# Side-chain changes in a minibinder against a DUF2383 domain-containing protein

The target was a DUF2383 domain-containing protein from Calditrichota bacterium.

Target sequence: MRYEKIKSIIDHAREFHRMIAEYYHTQSDLADIPRVKMLLEYLEHHERSIEKILSDYETDAAQKVLKSWSKYSPCEQKLEELRKMLNNPATNEEEIVRQAIVMDDCLLDLYRQLAKQTDNSSVKEILENMLSLEEHELRNLVRDSLRLYEL

Starting binder: SPKLKPLSEYSPAFQEFYEKVKGHRKEILANAGDHKKIDEVLLRLKADYEAFLKKPGLTEDERDQAEYLYGKLIIEGVRQ

Predicted structure:
């Protein structure tokens, strides 16, 4: 476990969300199946929304907070999987779902670490909201645990 | 997702969208394995969602709930 500046950790998270969004955009342009195209467009929008939340935070946050140190647990194995996915596009909707789960697992781990370590309640709330969105939408793609009874 | 309030506490626009989502979901489940039909239902859902988002006076909670429902149905449709 090592320490990184909060700004640096958020910059890396923003970069991952941008890369993932661009991947989904490219895949949606290539997709012929309407439901797959719609899924990829939804995922792209989701990733861009999270990146914008992080960008707005960096713009609005006090420099003292951004220069603070936080424990950082790197996701080196999942980062390498991300790079491979960006270079080897998915060929079907099941692979797209699997890739989305892998990307989310890495980002969920990062957000959990930041939320536990930050002493800024606004940052903590933002990170916990992003954790909720990520855990809910992407992890349910693989499971038959969709919240059918809530509709 | 954030806990859904009693439906009557939301705007008429959101209540209308919620009812459309329920109808679309029934169609998706009734047509499991019929990928062309599921695509048609999902495209109607997209149109309903986009129309909802253009309504004036939506709260952030209403937008968040609608986006959650939209994504959930797309995911359910892909899995069929």
């Amino acid at each position: 476990m090592r320490y990184e500046k909060i700004k640096s950790i958020i910059d890396h998270a923003r970069e991952f969300h941008r890369m993932i969004a661009e991947y989904y955009h490219t895949q949606s342009d290539l997709a012929d199946i309407p439901r797959v195209k719609m899924l990829l467009e939804y995922l792209e929008h989701h990733e861009r929304s999270i990146e914008k939340i992080l960008s707005d935070y960096e713009t609005d946050a006090a420099q003292k907070v951004l220069k603070s140190w936080s424990k950082y647990s790197p996701c080196e194995q999942k980062l390498e999987e991300l790079r491979k996915m960006l270079n080897n596009p998915a060929t079907n909707e099941e692979e797209i779902v699997r890739q989305a789960i892998v990307m989310d697992d890495c980002l969920l781990d990062l957000y959990r670490q930041l939320a536990k370590q930050t002493d800024n309640s606004s940052v903590k709330e933002i990170l916990e909201n992003m954790l909720s969105l990520e855990e809910h939408e992407l992890r349910n793609l693989v499971r038959d645990s969709l919240r059918l009874y809530e509709l | 997702s954030p806990k859904l309030k009693p439906l009557s506490e939301y705007s008429p626009a959101f209540q209308e969208f919620y009812e459309k989502v329920k109808g679309h979901r029934k169609e998706i489940l009734a047509n499991a394995g019929d990928h062309k039909k599921i695509d048609e239902v999902l495209l109607r859902l997209k149109a309903d969602y986009e129309a909802f988002l253009k309504k004036p006076g939506l709260t952030e909670d209403e937008r968040d709930q609608a986006e959650y429902l939209y994504g959930k149905l797309i995911i359910e449709g892909v899995r069929q």

Every structure and binding outcome described here was computed rather than measured.

## Tyr18Glu

With Tyr18Glu, the binder was predicted to hold the target about as tightly as the reference, the best design so far, which at this stage was the starting sequence. Binder Tyr18, in helix 1, had only grazed target Leu151, and glutamate found no steady partner. Although the pose shifted, there was apparently little here to lose.

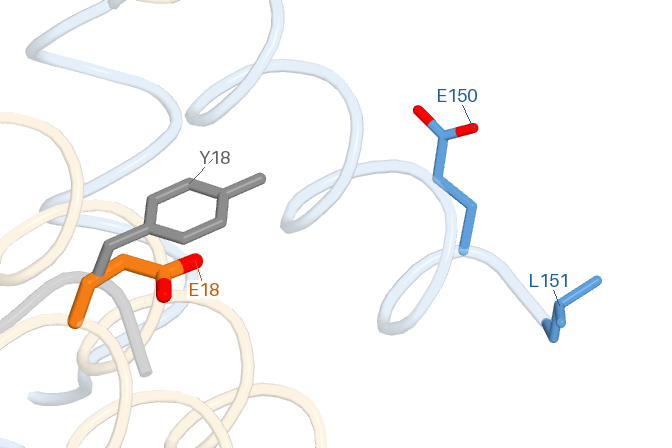
Tyr18Glu near target Glu150 and Leu151, with the old side chain gray, the new one orange and target residues blue. Throughout, dashed lines are the polar contacts of just the one model drawn; only those that persist from model to model count as bonds in the text.

## Glu67Ile

When Glu67Ile was introduced, the modelled complex was about as tight as before. In helix 3, isoleucine packed against target Tyr42 and His45, which glutamate had merely brushed. Binder Tyr70 meanwhile lost contact with target Tyr42, perhaps offsetting the gain.

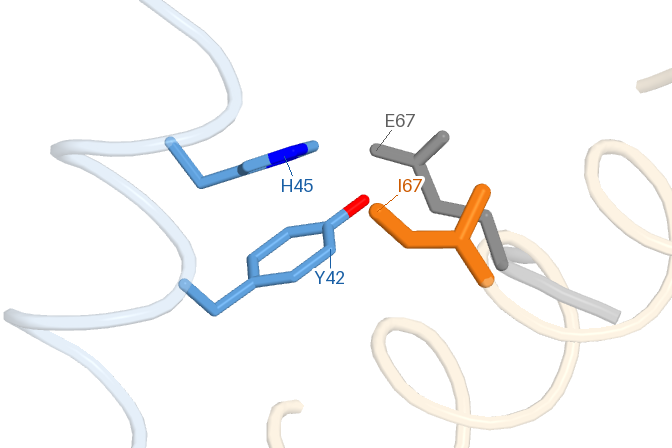
Glu67Ile with target Tyr42 and His45.

## Ile74Leu

The binder bearing Ile74Leu was predicted to engage the target as well as the reference did. Leucine, an isomer of isoleucine, covered the same greasy patch of target Met38, Leu39 and Tyr42 from helix 3, so the exact branching seemed unimportant.

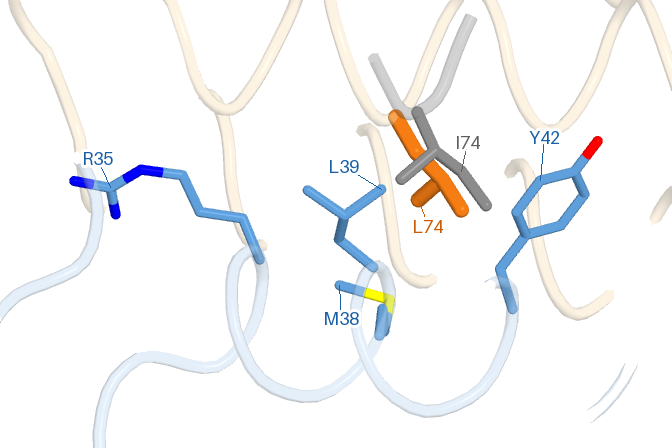
Ile74Leu with target Arg35, Met38, Leu39 and Tyr42.

## Arg25Ile and Ile74Pro

With Arg25Ile and Ile74Pro applied, binding was expected to weaken greatly, and no reliable pose emerged. Binder Arg25, in helix 1, had no steady partner, whereas Ile74 lay against the target's hydrophobic patch. Proline cannot donate a backbone hydrogen bond and probably disrupted helix 3, although neither change was tested alone.

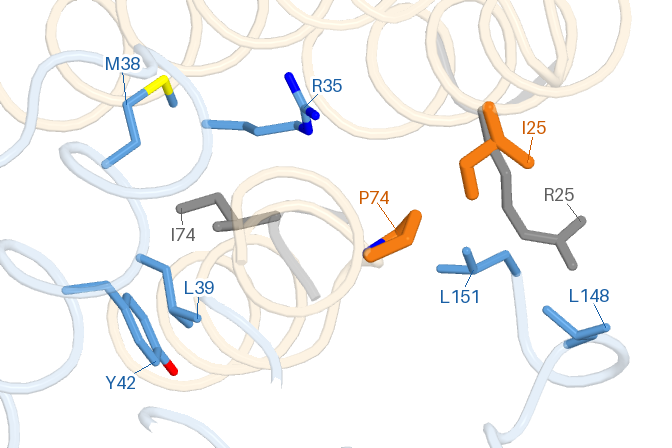
Ile74Pro and Arg25Ile overlaid on the reference pose, with target Met38, Leu39, Tyr42, Leu148 and Leu151.

## Leu69Arg

Leu69Arg left the predicted grip on the target essentially unchanged. Neither side chain at this helix 3 position touched the target consistently, which probably explained why a new charge was tolerated.

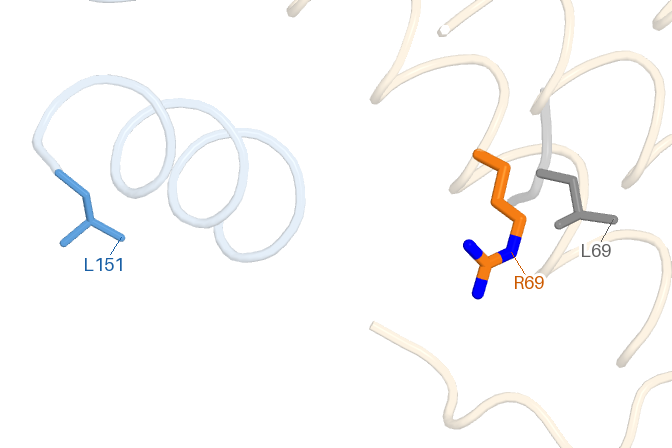
Leu69Arg near target Leu151.

## Ser1Asp, Asp39Glu and Tyr70Ala

When Ser1Asp, Asp39Glu and Tyr70Ala were introduced, the computed complex was far weaker and could not be placed with confidence. Binder Ser1 had made a backbone hydrogen bond to target His136, and Tyr70, in helix 3, had rested on target Met38 and Tyr42. Binder Asp39, in helix 2, had packed on target Pro34 and held target Arg35 by both a salt bridge and a hydrogen bond to its backbone. Lengthening that acid or removing the aromatic ring could each have been costly.

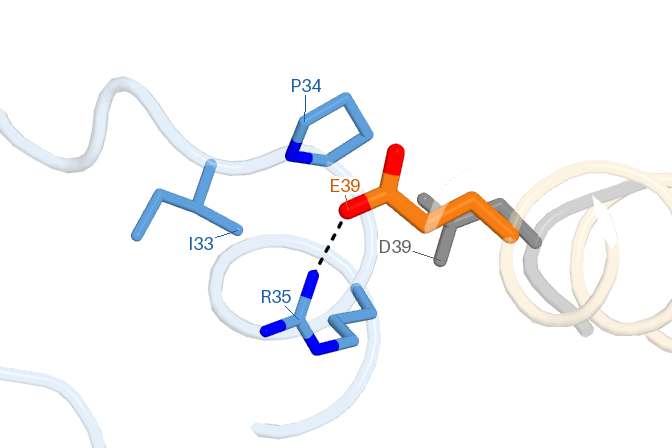
Asp39Glu with target Ile33, Pro34 and Arg35.

## Leu42Gln

The binder bearing Leu42Gln was predicted to engage the target less tightly than the reference. From helix 2, leucine had packed against target Arg35 and Met38, while glutamine retained only Met38. A polar amide was presumably a poorer match for methionine and the hydrocarbon stem of arginine.

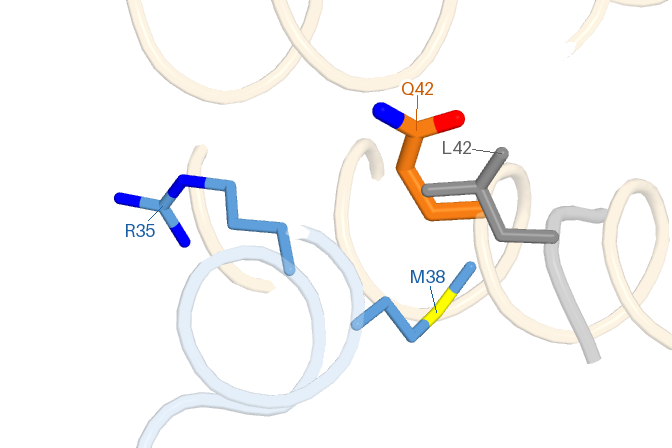
Leu42Gln with target Arg35 and Met38.

## Lys46Ile, Leu69Glu and Ile74Ser

Under Lys46Ile, Leu69Glu and Ile74Ser, binding was expected to fall sharply, with no dependable pose. Binder Lys46, in helix 2, had lain against target Met38 and formed a salt bridge with target Glu41, which isoleucine could not do. Small, polar serine was also ill suited to the patch beneath binder Ile74. Either loss seemed a likelier cause than the change at position 69, which had no steady contact.

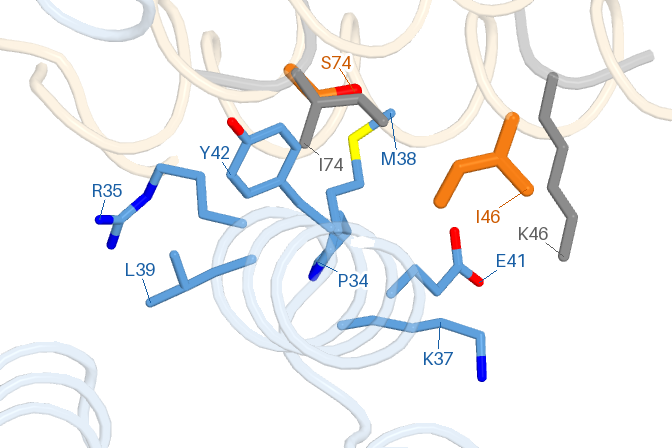
Ile74Ser and Lys46Ile with target Met38, Leu39, Glu41 and Tyr42.

## His35Arg and Ile75Gly

Together, His35Arg and Ile75Gly left the binder predicted to stick much as before. In helix 2, arginine traded histidine's hydrogen bond to target Arg35 for a close like charge, but still packed against it. In helix 3, glycine gave up target Leu141 and only skimmed Asn140. Binder Leu43 gained contact with target Pro34, but the contacts did not fully explain this tolerance.

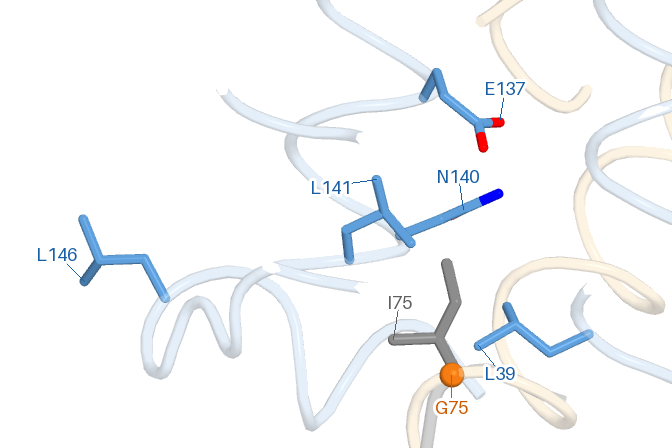
Ile75Gly with target Asn140, Leu141 and Leu146.

## Tyr70Phe and Arg79His

With Tyr70Phe and Arg79His, the modelled complex was about as tight as the reference. Phenylalanine kept target Met38 but lost Tyr42, and position 79, late in helix 3, moved from target Leu146 to Ser145. Neither the hydroxyl nor the long basic side chain appeared essential.

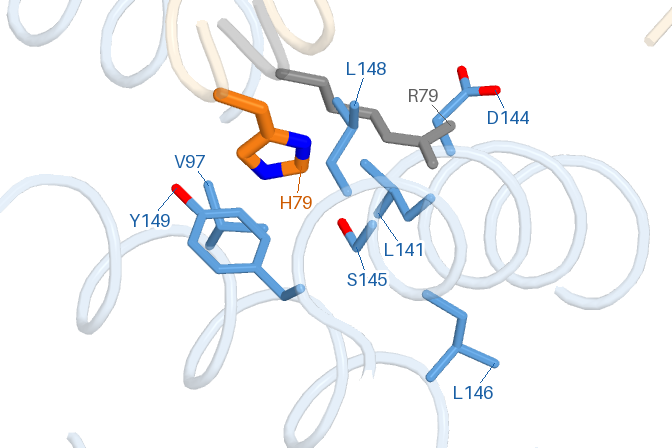
Arg79His with target Asp144, Ser145 and Leu146.

## His35Arg, Asp39Glu and Tyr70Phe

The binder bearing His35Arg, Asp39Glu and Tyr70Phe was predicted to engage the target far less tightly, and its pose was uncertain. His35Arg and Tyr70Phe had each been tolerated in other combinations, so suspicion fell on Asp39Glu, now present in two severe losses. An extra methylene may have carried the carboxylate out of register with target Arg35, though a combined effect remained possible.

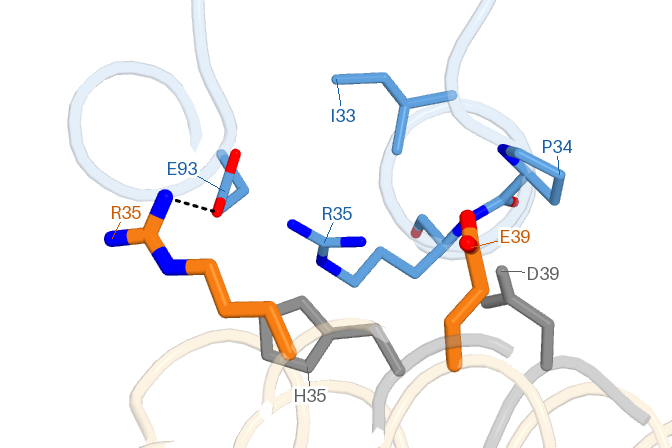
Asp39Glu and His35Arg with target Pro34, Arg35 and Glu93.

## Arg25Asn, Glu67Phe and Arg79Lys

When Arg25Asn, Glu67Phe and Arg79Lys were applied, predicted binding strengthened, and this variant became the reference. Binder Asn25 reached target Leu148 and Tyr149, where arginine had made no lasting contact. Binder Phe67 packed against target Tyr42, His45 and His46, with a backbone hydrogen bond to Tyr42, while binder Lys79 exchanged target Leu146 for glancing contacts nearby. An aromatic ring plausibly suited that cluster of target rings, especially as isoleucine had brought no gain, but its contribution was not isolated.

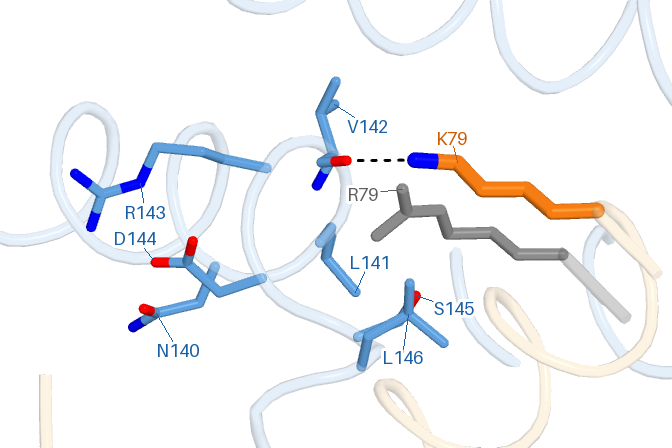
Arg79Lys with target Leu141, Val142, Arg143, Ser145 and Leu146.

## Tyr18Trp and Gln65Glu

Tyr18Trp and Gln65Glu made the binder stick more tightly in the prediction, and both were carried forward. Binder Tyr18 had no steady partner in the reference, but the larger indole packed against target Leu148 and Leu151. Binder Glu65, in helix 3, just touched target Leu151, where glutamine had made no steady contact. Binder Tyr68 also gained a hydrogen bond to target His46 and packing against His46 and His136, so part of the benefit may have been indirect.

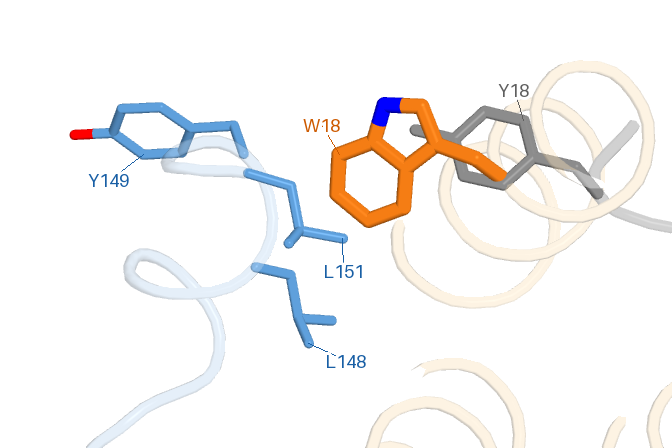
Tyr18Trp with target Leu148, Tyr149 and Leu151.

## Pro2Thr and Val78Asp

With Pro2Thr and Val78Asp, the computed complex was much weaker and lacked a trustworthy pose. Binder Pro2, in the N-terminal loop, had scarcely touched target Leu133, whereas Val78, in helix 3, had nestled against target Arg35, Leu39 and Glu93. Placing a carboxylate beside a leucine and another acid was the likelier cause.

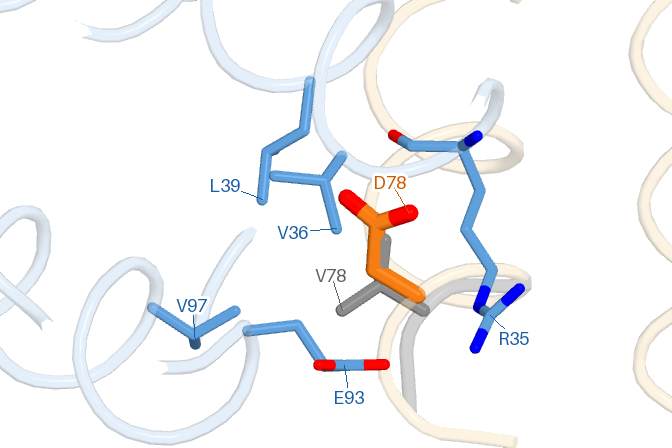
Val78Asp overlaid on the reference pose, with target Arg35, Leu39 and Glu93.

## His35Asp

The binder bearing His35Asp was predicted to engage the target more tightly, and it became the reference. Aspartate kept the packing against target Arg35 and replaced histidine's hydrogen bond with a salt bridge. Because the change stood alone, the gain could be assigned to it, most plausibly through charge complementarity. Binder Tyr68 and Lys72 also picked up target Glu137 and Ser145, respectively.

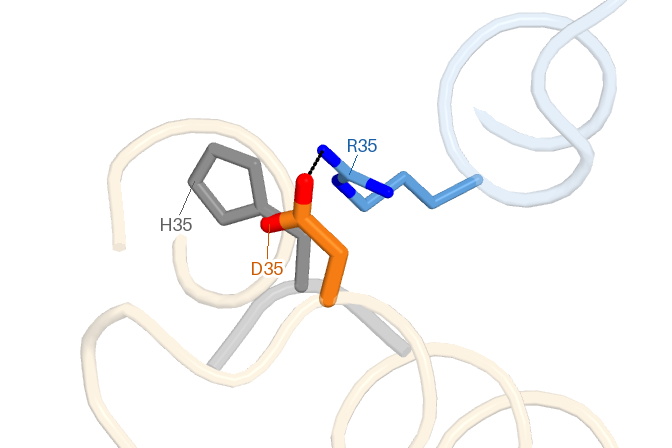
His35Asp with target Arg35.

## Leu69Trp and Val78Leu

When Leu69Trp and Val78Leu were applied, binding was expected to weaken markedly. Binder Leu69 had by now settled against target Tyr149, but tryptophan lay against Arg147 and Leu148 instead, while binder Leu78 kept valine's partners. The pose shifted, separating binder Tyr68 from target His46 and binder Trp18 from target Tyr149. Added bulk at either position may have displaced the helix.

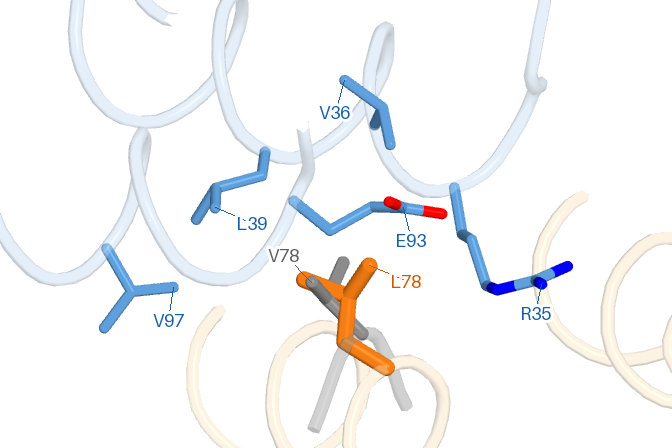
Val78Leu with target Arg35, Leu39 and Glu93.

## Glu65Arg

Glu65Arg alone made the predicted hold on the target far looser. Glutamate had only brushed target His136 and arginine had no steady partner, so direct contacts did not explain the size of the loss. Binder Tyr68, one helical turn away, lost target His46 and Glu137, suggesting that the charge reversal unsettled this neighbour.

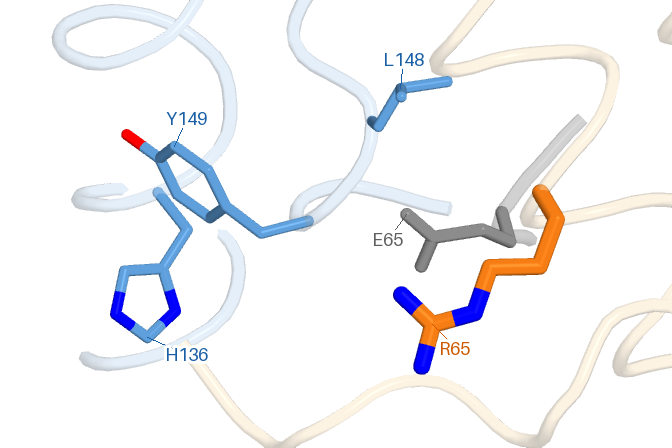
Glu65Arg near target His136, Leu148 and Tyr149.

## Asp35Arg and Ile74Val

With Asp35Arg and Ile74Val, the modelled complex was weaker than the reference. The salt bridge from binder position 35 to target Arg35 gave way to like charges in close proximity, while valine still covered target Met38 and Leu39. Losing the ion pair fitted the earlier gain from aspartate, although the smaller valine may have contributed.

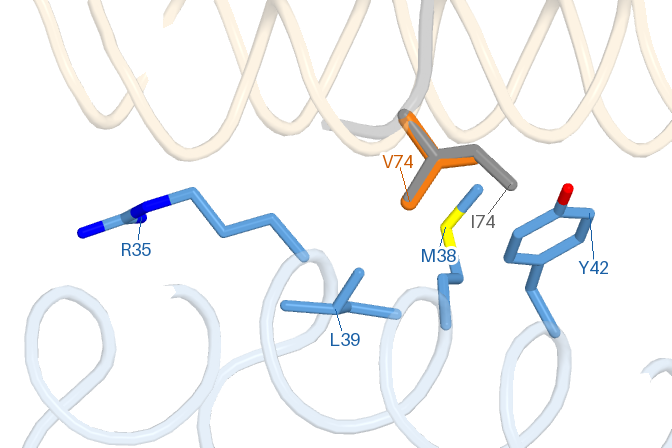
Ile74Val with target Arg35, Met38, Leu39 and Tyr42.

## The resulting design

The best design carried Tyr18Trp, Arg25Asn, His35Asp, Gln65Glu, Glu67Phe and Arg79Lys. It was predicted to bind far better than the starting sequence, with a confidently modelled interface.

Final binder: SPKLKPLSEYSPAFQEFWEKVKGHNKEILANAGDDKKIDEVLLRLKADYEAFLKKPGLTEDERDEAFYLYGKLIIEGVKQ

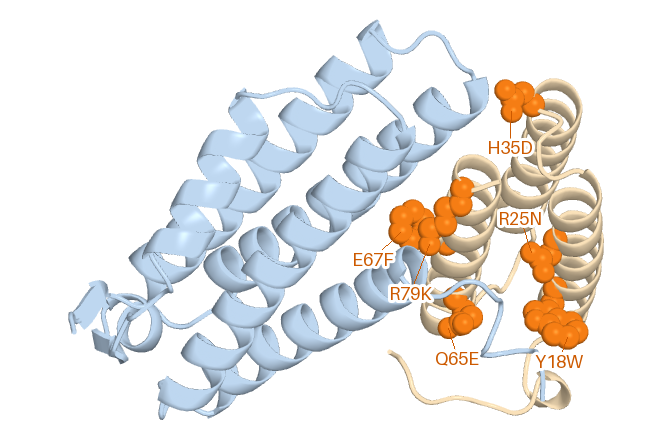
The final complex, with the target pale blue, the binder pale orange and side chains that differ from the start as orange spheres.

## What the target wanted

The predictions favored acids facing target Arg35, with aspartate at binder positions 35 and 39. Beside them, target Met38 and Leu39 were best met by nonpolar side chains: leucine at binder position 42, an aromatic ring at 70, isoleucine or leucine at 74, and compact valine at 78.

The stronger models also placed binder Phe67 against target Tyr42, His45 and His46, Tyr68 between target His46 and His136, and Trp18 near the target's C-terminus, although none of these was tested in isolation. Binder positions 75 and 79 appeared more forgiving.

The clearest changes to avoid were glutamine at binder position 42 and arginine in place of Glu65. Evidence from combined changes also argued against glutamate at 39, proline or serine at 74, an acid at 78, added bulk at 69 and 78 together, and giving up the acid at 35.